The target is the medium/long-chain acyl-CoA thioesterase YigI.

Target sequence: MDQKTLEHLPPIHHHLGGHNIYWNDKNTELTIHYTALESFTNPRGTVEGGMICAMLDDVMGLFAFLANDSKPATTINLTMDFLRPCAVGEVLTKCRFIKQGKTVLNLESEAWQNNKMIARSTANFLVLD

Starting antibody Fv, numbered sequentially along each chain: VH: QVQLQQSGAELMKPGASVKISCKATGYTSTFLYIEWVKQRPGHGLEWIGEIIPELGLVNYNEKFKGKATFTADTSSNTAYMQLSSLTSEDSAVYYCARENEEYPGTIGYWGQGTSVTVSS VL: DIKMTQSPSSMYASLGERVTITCKASQDVGDNLSWFQQKPGKSPKTLIYRADKLADGVPSRFSGSGSGQDYSLTISSLEYEDMGIYYCLQNFEDPGTFGSGTKLEIK

The predicted pose of the binder on its target:
């Protein structure tokens, strides 16, 4: 994990249990693992959907910075599909571009648990200069 | 059902300016982009640029900077493209288009087109 | 700018024939490759999103495939209504760029 990545990790990344950050071989997809805590659960005992959304926003935000010449970017909007319940424990997330625009980045991301997709998201990020 | 209604055909003289409108109807939620595309006979399609009306953000293809200017009126759901200093090379059909919300970052819905003819 | 090389530029085909049109991008476009059909006097109509996602209301005889730099549109069994000009578009990187078009005519 390089210095740019370390410097861009916000406190929310650590609060979410973020760890084990890496790229695929082509440097087109970023993966972050998260450890979802008992304190993230809803009354039914599954991880709150808002916490999964935060994980996907986190991986997309880091991706937007690292894959776009270290230009800061901020979330404009984010759409979530919740496909399966998320249990306490490890969550794997992945992010890639749909569109790398000059002003707006369009990203997609996925969350996985036990080799099954539990959620997916698309988002637009505004490039800040 | 999303529909994009464009203003009618324009016959213009060289050196003039023209403003094309694109009104969105039937859209249900997030209306982030309006794209503009030029089509000349025998020259295919060219992306001119886009506007994000809610944010007041424009992004132009470098080729069209200084030629095209995008504005919008969010209260009427209408986007505009102005073409300045018209020449015969500006004679074309101009389309507005919008993304399909199911497939963000794409062009899903097209207006009917506005023909601009520049004559001497 | 990403150059889109579309082929063929025109073709004739018979009813019921399998037709394939190709686009090659000058670089990886992240599967953000769309296909459009334009009939005479009409605006373009989107057929395929994201390389292989069929748009609503488009007949299932249309399909898209490919990844990276190489993409194809296939019509499994040509029908008379399929005549027109077909375009690809990469919208991965600004400026979005179109292929030059393929005019499809029925013998």
């Amino acid at each position: 994990m390089d210095q740019k990545t370390l410097e861009h990790l916000p406190p929310i990344h650590h609060h979410l249990g973020g760890h084990n950050i890496y790229w695929n071989d082509k440097n087109t997809e970023l993966t972050i693992h998260y450890t979802a805590l008992e304190s993230f659960t809803n009354p039914r005992g599954t991880v709150e959907g808002g916490m999964i959304c935060a994980m996907l926003d986190d991986v997309m935000g880091l991706f937007a910075f690292l894959a776009n010449d270290s230009k800061p970017a901020t979330t404009i909007n984010l759409t979530m599909d919740f496909l399966r319940p998320c249990a306490v424990g490890e969550v794997l997330t992945k992010c890639r571009f749909i569109k790398q625009g000059k002003t707006v980045l369009n990203l997609e991301s996925e969350a996985w648990q036990n080799n099954k997709m539990i959620a997916r998201s698309t988002a637009n990020f505004l490039v800040l200069d | 059902q999303v529909q994009l209604q464009q203003s009618g055909a324009e016959l213009m003289k060289p050196g003039a300016s023209v403003k094309i409108s694109c009104k969105a109807t039937g859209y249900t939620s997030t209306f982030l982009y309006i794209e503009w595309v030029k089509q000349r006979p025998g020259h295919g399609l060219e992306w001119i640029g886009e506007i994000i009306p809610e944010l007041g953000l424009v992004n132009y293809n470098e080729k069209f900077k200084g030629k095209a200017t995008f504005t919008a009126d969010t209260s009427s759901n209408t986007a505009y493209m102005q073409l300045s200093s018209l020449t015969s090379e500006d004679s074309a059909v101009y389309y507005c288009a919008r993304e399909n919300e199911e497939y963000p970052g794409t062009i899903g819905y097209w207006g009917q087109g506005t023909s601009v003819t520049v004559s001497s | 700018d990403i150059k889109m090389t579309q082929s063929p530029s025109s073709m004739y085909a018979s009813l019921g024939e399998r037709v394939t049109i190709t686009c090659k991008a000058s670089q990886d476009v992240g599967d953000n490759l769309s296909w459009f059909q334009q009939k005479p006097g009409k605006s373009p109509k989107t057929l395929i999103y994201r390389a292989d996602k069929l748009a609503d209301g488009v007949p299932s005889r249309f399909s898209g495939s490919g990844s990276g730099q190489d993409y194809s549109l296939t019509i499994s069994s040509l029908e008379y209504e399929d005549m027109g000009i077909y375009y690809c578009l990469q919208n991965f990187e600004d400026p979005g760029t179109f292929g030059s078009g393929t005019k499809l005519e029925i013998k």

All structures and outcomes come from a model that predicts and rates the interface, with nothing measured in a lab.

## Trial 1: light-chain R50→Y

Light-chain R50, which lies against target I98 and forms a salt bridge with target E108, becomes tyrosine. The variant ranks far lower than the parent sequence, here the starting design, and is dropped. The model cannot place it on the target with confidence. A likely cause is that neutral tyrosine cannot balance the charge of E108.

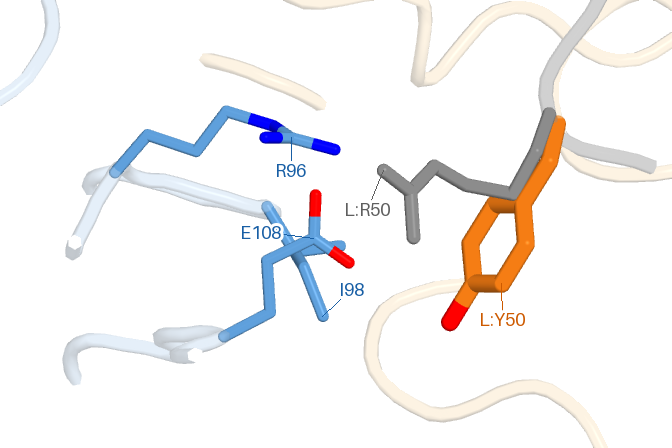
Light-chain R50→Y, with the old side chain in gray, the new one in orange, and target R96, I98 and E108 in blue. The close-ups each come from a single predicted structure, whose polar contacts are dashed; the discussion ignores those that don't recur across predictions.

## Trial 2: heavy-chain L55→K and N100→S

Heavy-chain L55, which rests on target I76, becomes lysine, and heavy-chain N100, which has no stable target contact, becomes serine. The pair is expected to hurt and is not kept. K55 still meets I76, while S100 remains unengaged. A charged side chain may suit this hydrophobic partner less well, but neither mutation is tested alone.

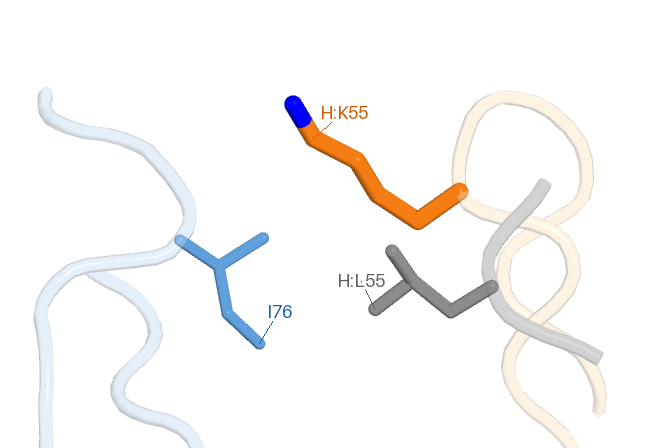
Heavy-chain L55→K with target I76.

## Trial 3: heavy-chain Y33→I

Isoleucine replaces heavy-chain Y33, which contacts target V104 and hydrogen-bonds to target N124. This design ranks higher and becomes the parent sequence. I33 makes no consistent contact with the target, so the contacts do not explain the gain. Possibly the smaller side chain lets neighboring loops settle better.

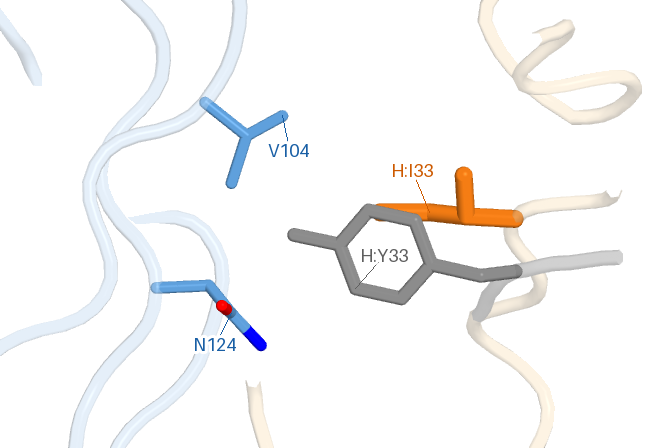
Heavy-chain Y33→I with target V104 and N124.

## Trial 4: heavy-chain L57→F

Heavy-chain L57, which sits against target L126, becomes phenylalanine. By the model, the variant is less likely to bind, and leucine stays. F57 touches the same residue and gains no new partner. Its rigid ring may fit less comfortably, although the contacts show no clear cause.

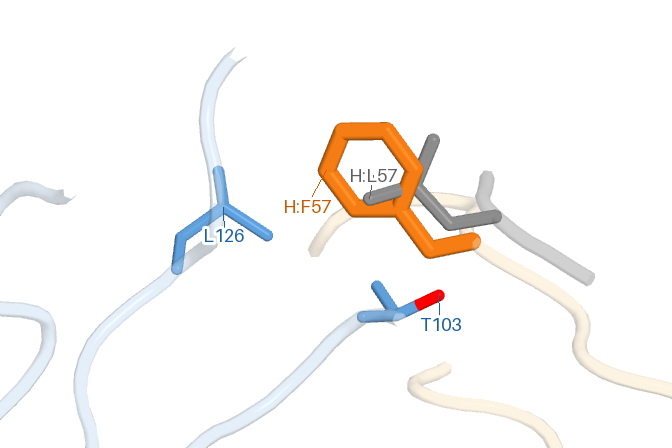
Heavy-chain L57→F with target T103 and L126.

## Trial 5: heavy-chain I52→W and P104→Q

Heavy-chain I52, which only grazes target T103 and V104, becomes tryptophan. Heavy-chain P104, in similarly faint contact with target I98, N106 and T122, becomes glutamine. Together the mutations are expected to help, and both join I33 in the parent sequence.

W52 spreads across target I76, V104 and N124, and Q104 settles against T122. Target K99 gains a hydrogen bond from light-chain N91 and loses its salt bridge to heavy-chain E50. The broad indole ring probably fills space that isoleucine leaves open, but this trial cannot divide the credit.

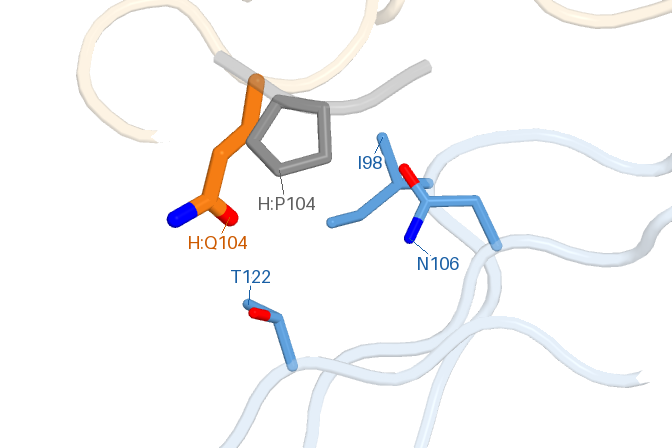
Heavy-chain P104→Q with target I98, N106 and T122.

## Trial 6: heavy-chain F31→I and G105→Y

Isoleucine replaces heavy-chain F31, which leans on target I76, and tyrosine replaces heavy-chain G105, which brushes target I98 and N106. The design ranks much lower and is discarded. I31 only skims target I76 and N77, Y105 presses against N106, and light-chain D94 loses contact with target G101. Reduced cover of I76, strain from replacing a flexible glycine, or both could be responsible.

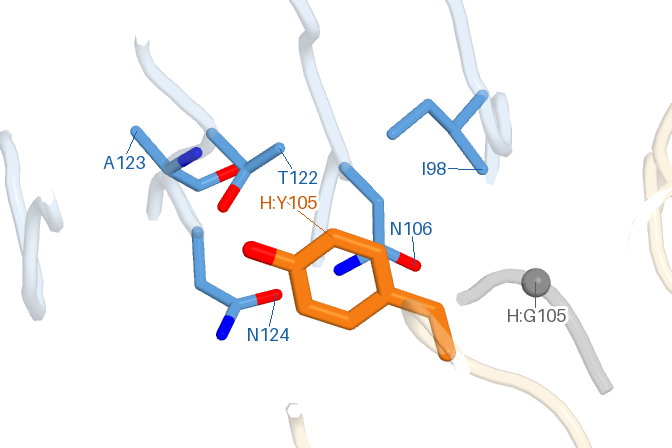
Heavy-chain G105→Y with target I98, N106, T122 and N124.

## Trial 7: light-chain F92→I

Light-chain F92, which lies against target F97 and Q100 and shares a backbone-to-backbone hydrogen bond with Q100, becomes isoleucine. The mutation is expected to hurt and is not adopted. The backbone bond survives, but the packing disappears, as does that of light-chain R50 against target I98. A shorter, branched side chain probably cannot span the surface that the ring covers.

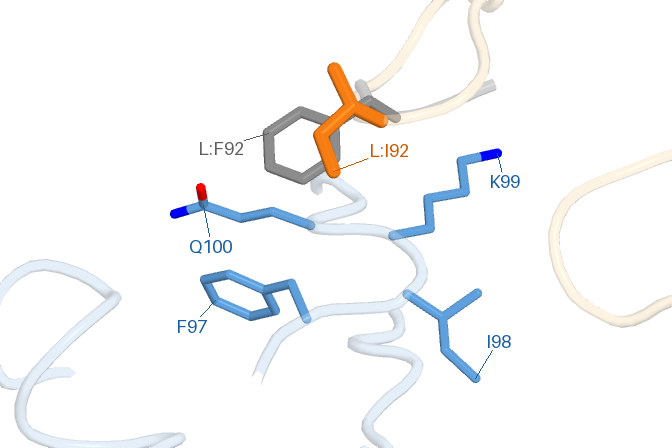
Light-chain F92→I with target F97 through Q100.

## Trial 8: heavy-chain Q104→R and light-chain D94→A

Heavy-chain Q104, in contact with target T122, becomes arginine, and light-chain D94 becomes alanine. D94 forms a salt bridge with target K99, nestles against target G101 and K102, and hydrogen-bonds to the K102 backbone. The model finds this variant far less likely to bind, so the parent sequence stands.

No reliable arrangement of the complex emerges. Removing an acid and adding a base plausibly works against a site bearing lysines, though the separate effects are unresolved.

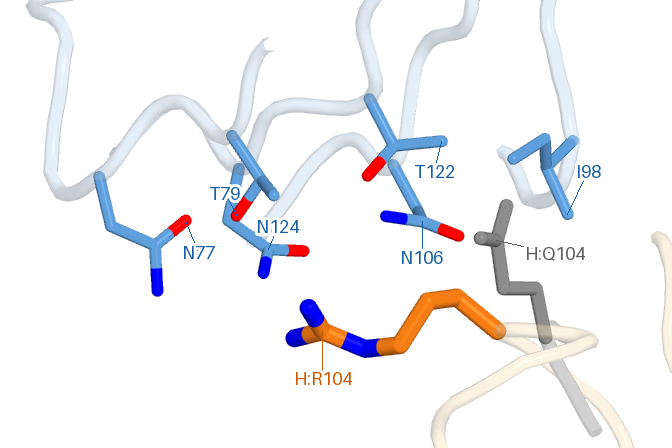
Heavy-chain Q104→R with target residues including I98, N106 and T122.

## Trial 9: heavy-chain Q104→P

Heavy-chain Q104, which rests on target T122, reverts to proline while heavy-chain W52 remains. The reversion ranks lower, so glutamine is retained and evidently contributes in this background.

P104 also reaches T122, and heavy-chain F31 gains contact with target N77, but the hydrogen bond from light-chain N91 to target K99 is lost. Glutamine's advantage may therefore be indirect, perhaps through a less constrained loop.

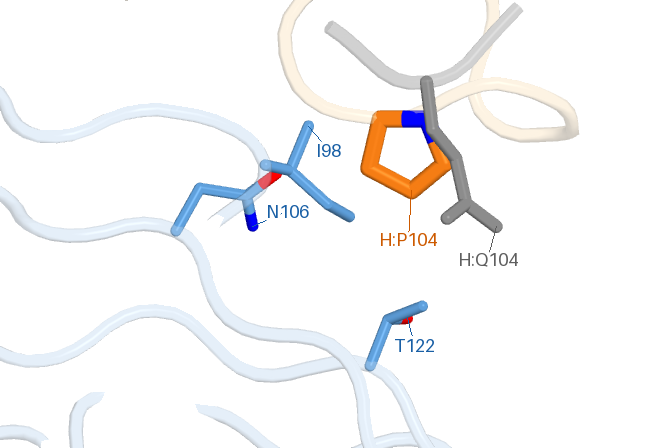
Heavy-chain Q104→P with target I98, N106 and T122.

## Trial 10: light-chain D94→Y

Tyrosine replaces light-chain D94, the partner of target K99, G101 and K102. This mutation is expected to hurt greatly and is rejected. Y94 touches K102 but keeps neither the salt bridge nor the backbone hydrogen bond. Light-chain N91 loses its bond to K99, and light-chain F92 its packing against target Q100.

Heavy-chain E50 regains its salt bridge with K99, and heavy-chain N59 hydrogen-bonds to target T103. These apparently cannot substitute for a small acid that engages both the lysine and the adjoining loop.

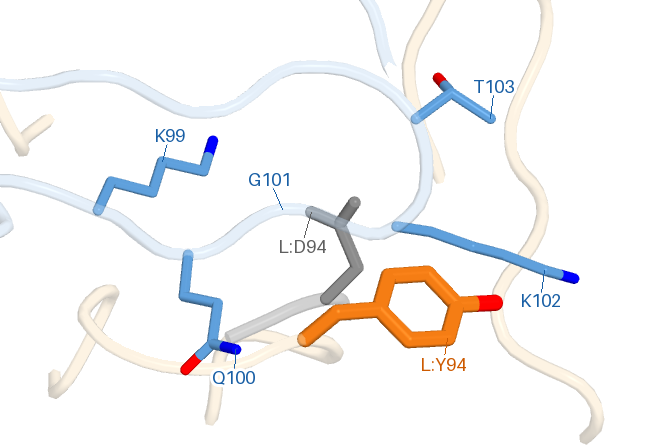
Light-chain D94→Y with target K99 through T103.

## Trial 11: light-chain R50→W and F92→L

Light-chain R50, which engages target I98 and E108, becomes tryptophan, and light-chain F92, which covers target F97 and Q100, becomes leucine. The result ranks lower, and neither mutation is carried forward.

W50 lacks the salt bridge and scarcely reaches I98, while L92 keeps only the backbone bond to Q100. Light-chain N91 also loses its hydrogen bond to target K99. The earlier single mutations at these positions suggest that either change could contribute.

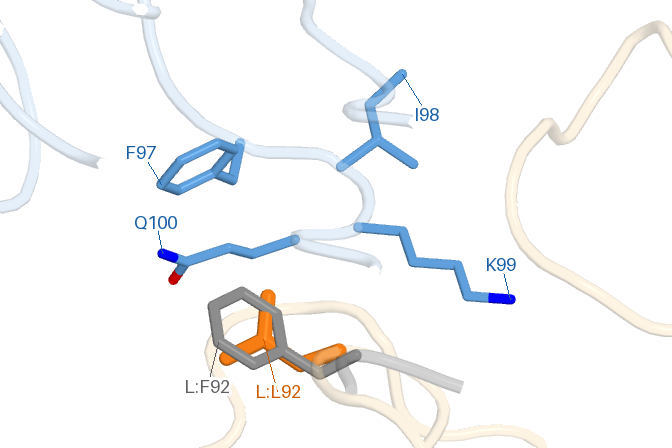
Light-chain F92→L with target F97 through Q100.

## Trial 12: light-chain D31→G and D94→A

Light-chain D31, with no lasting target contact, becomes glycine, and light-chain D94, which holds target K99, G101 and K102, becomes alanine. Binding is much less likely by the model, leaving the parent sequence unchanged.

G31 stays unengaged, and A94 only grazes target Q100 and G101. Heavy-chain N59 gains a hydrogen bond to target T103, but light-chain N91 loses its bond to K99 and light-chain F92 its packing against Q100. The resemblance to trial 10 points to the loss of D94 as the likely main cause.

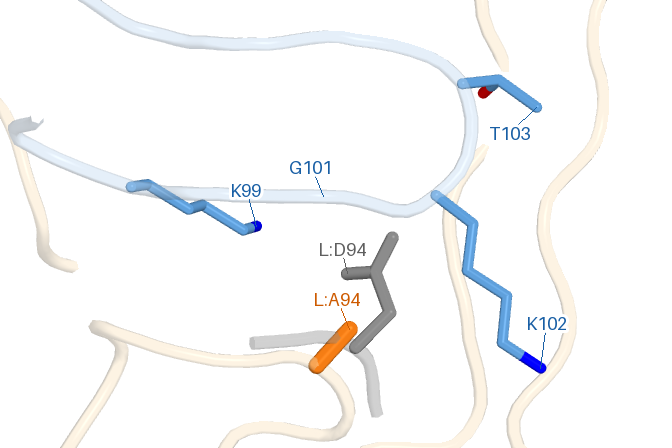
Light-chain D94→A with target K99, G101, K102 and T103.

## Trial 13: heavy-chain N59→H

Heavy-chain N59, in marginal contact with target T103, becomes histidine. The variant ranks lower and is set aside. H59 reaches target K102, but heavy-chain W52 loses contact with target I76, and light-chain D94 with target G101. Accommodating the ring may shift the antibody away from more useful contacts.

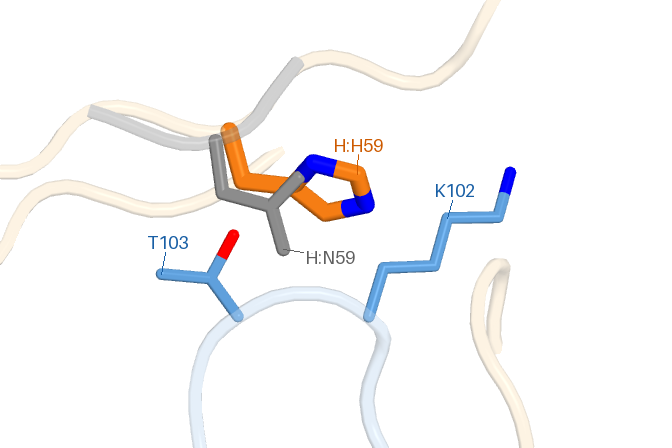
Heavy-chain N59→H with target K102 and T103.

## Trial 14: light-chain F92→H

Histidine replaces light-chain F92, whose ring lies against target F97 and Q100. The mutation is expected to hurt substantially, and phenylalanine stays. H92 retains only the backbone bond to Q100, while heavy-chain F31 picks up target N77. A smaller, more polar ring seems unable to supply the hydrophobic surface needed here.

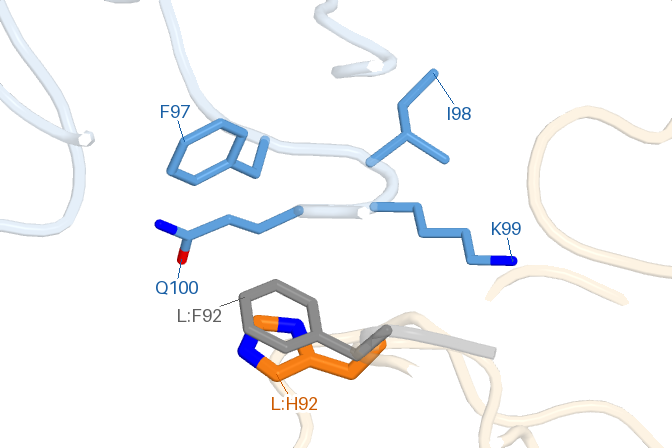
Light-chain F92→H with target F97 through Q100.

## Final design and target preferences

The best design carries heavy-chain Y33→I, I52→W and P104→Q. It ranks far higher than the starting design, and its interface is predicted with confidence.

Final sequence: VH: QVQLQQSGAELMKPGASVKISCKATGYTSTFLIIEWVKQRPGHGLEWIGEIWPELGLVNYNEKFKGKATFTADTSSNTAYMQLSSLTSEDSAVYYCARENEEYQGTIGYWGQGTSVTVSS VL: DIKMTQSPSSMYASLGERVTITCKASQDVGDNLSWFQQKPGKSPKTLIYRADKLADGVPSRFSGSGSGQDYSLTISSLEYEDMGIYYCLQNFEDPGTFGSGTKLEIK

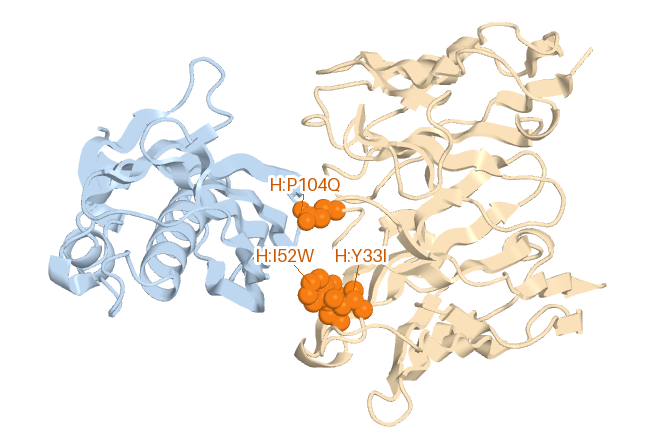
The final complex, with the target in pale blue, the antibody in pale orange, and side chains that differ from the start as orange spheres.

In the light chain, the predictions favor complementary charges: R50 for target E108, and D94 for target K99 and the adjoining loop. They also favor a large hydrophobic ring at light-chain position 92, against target F97 and Q100. Light-chain N32 and N91 add hydrogen bonds to the target's I98 backbone and K99, respectively, though neither is varied.

In the heavy chain, the favored design covers target I76, V104 and L126 with hydrophobic F31, W52, L55 and L57. Isoleucine is preferred to tyrosine at heavy-chain position 33, and glutamine to proline at 104, beside target T122.

The predictions argue against neutralizing light-chain R50 or D94, shrinking light-chain F92, or putting phenylalanine at heavy-chain position 57 or histidine at 59. They give little reason to accept a new contact that displaces established ones.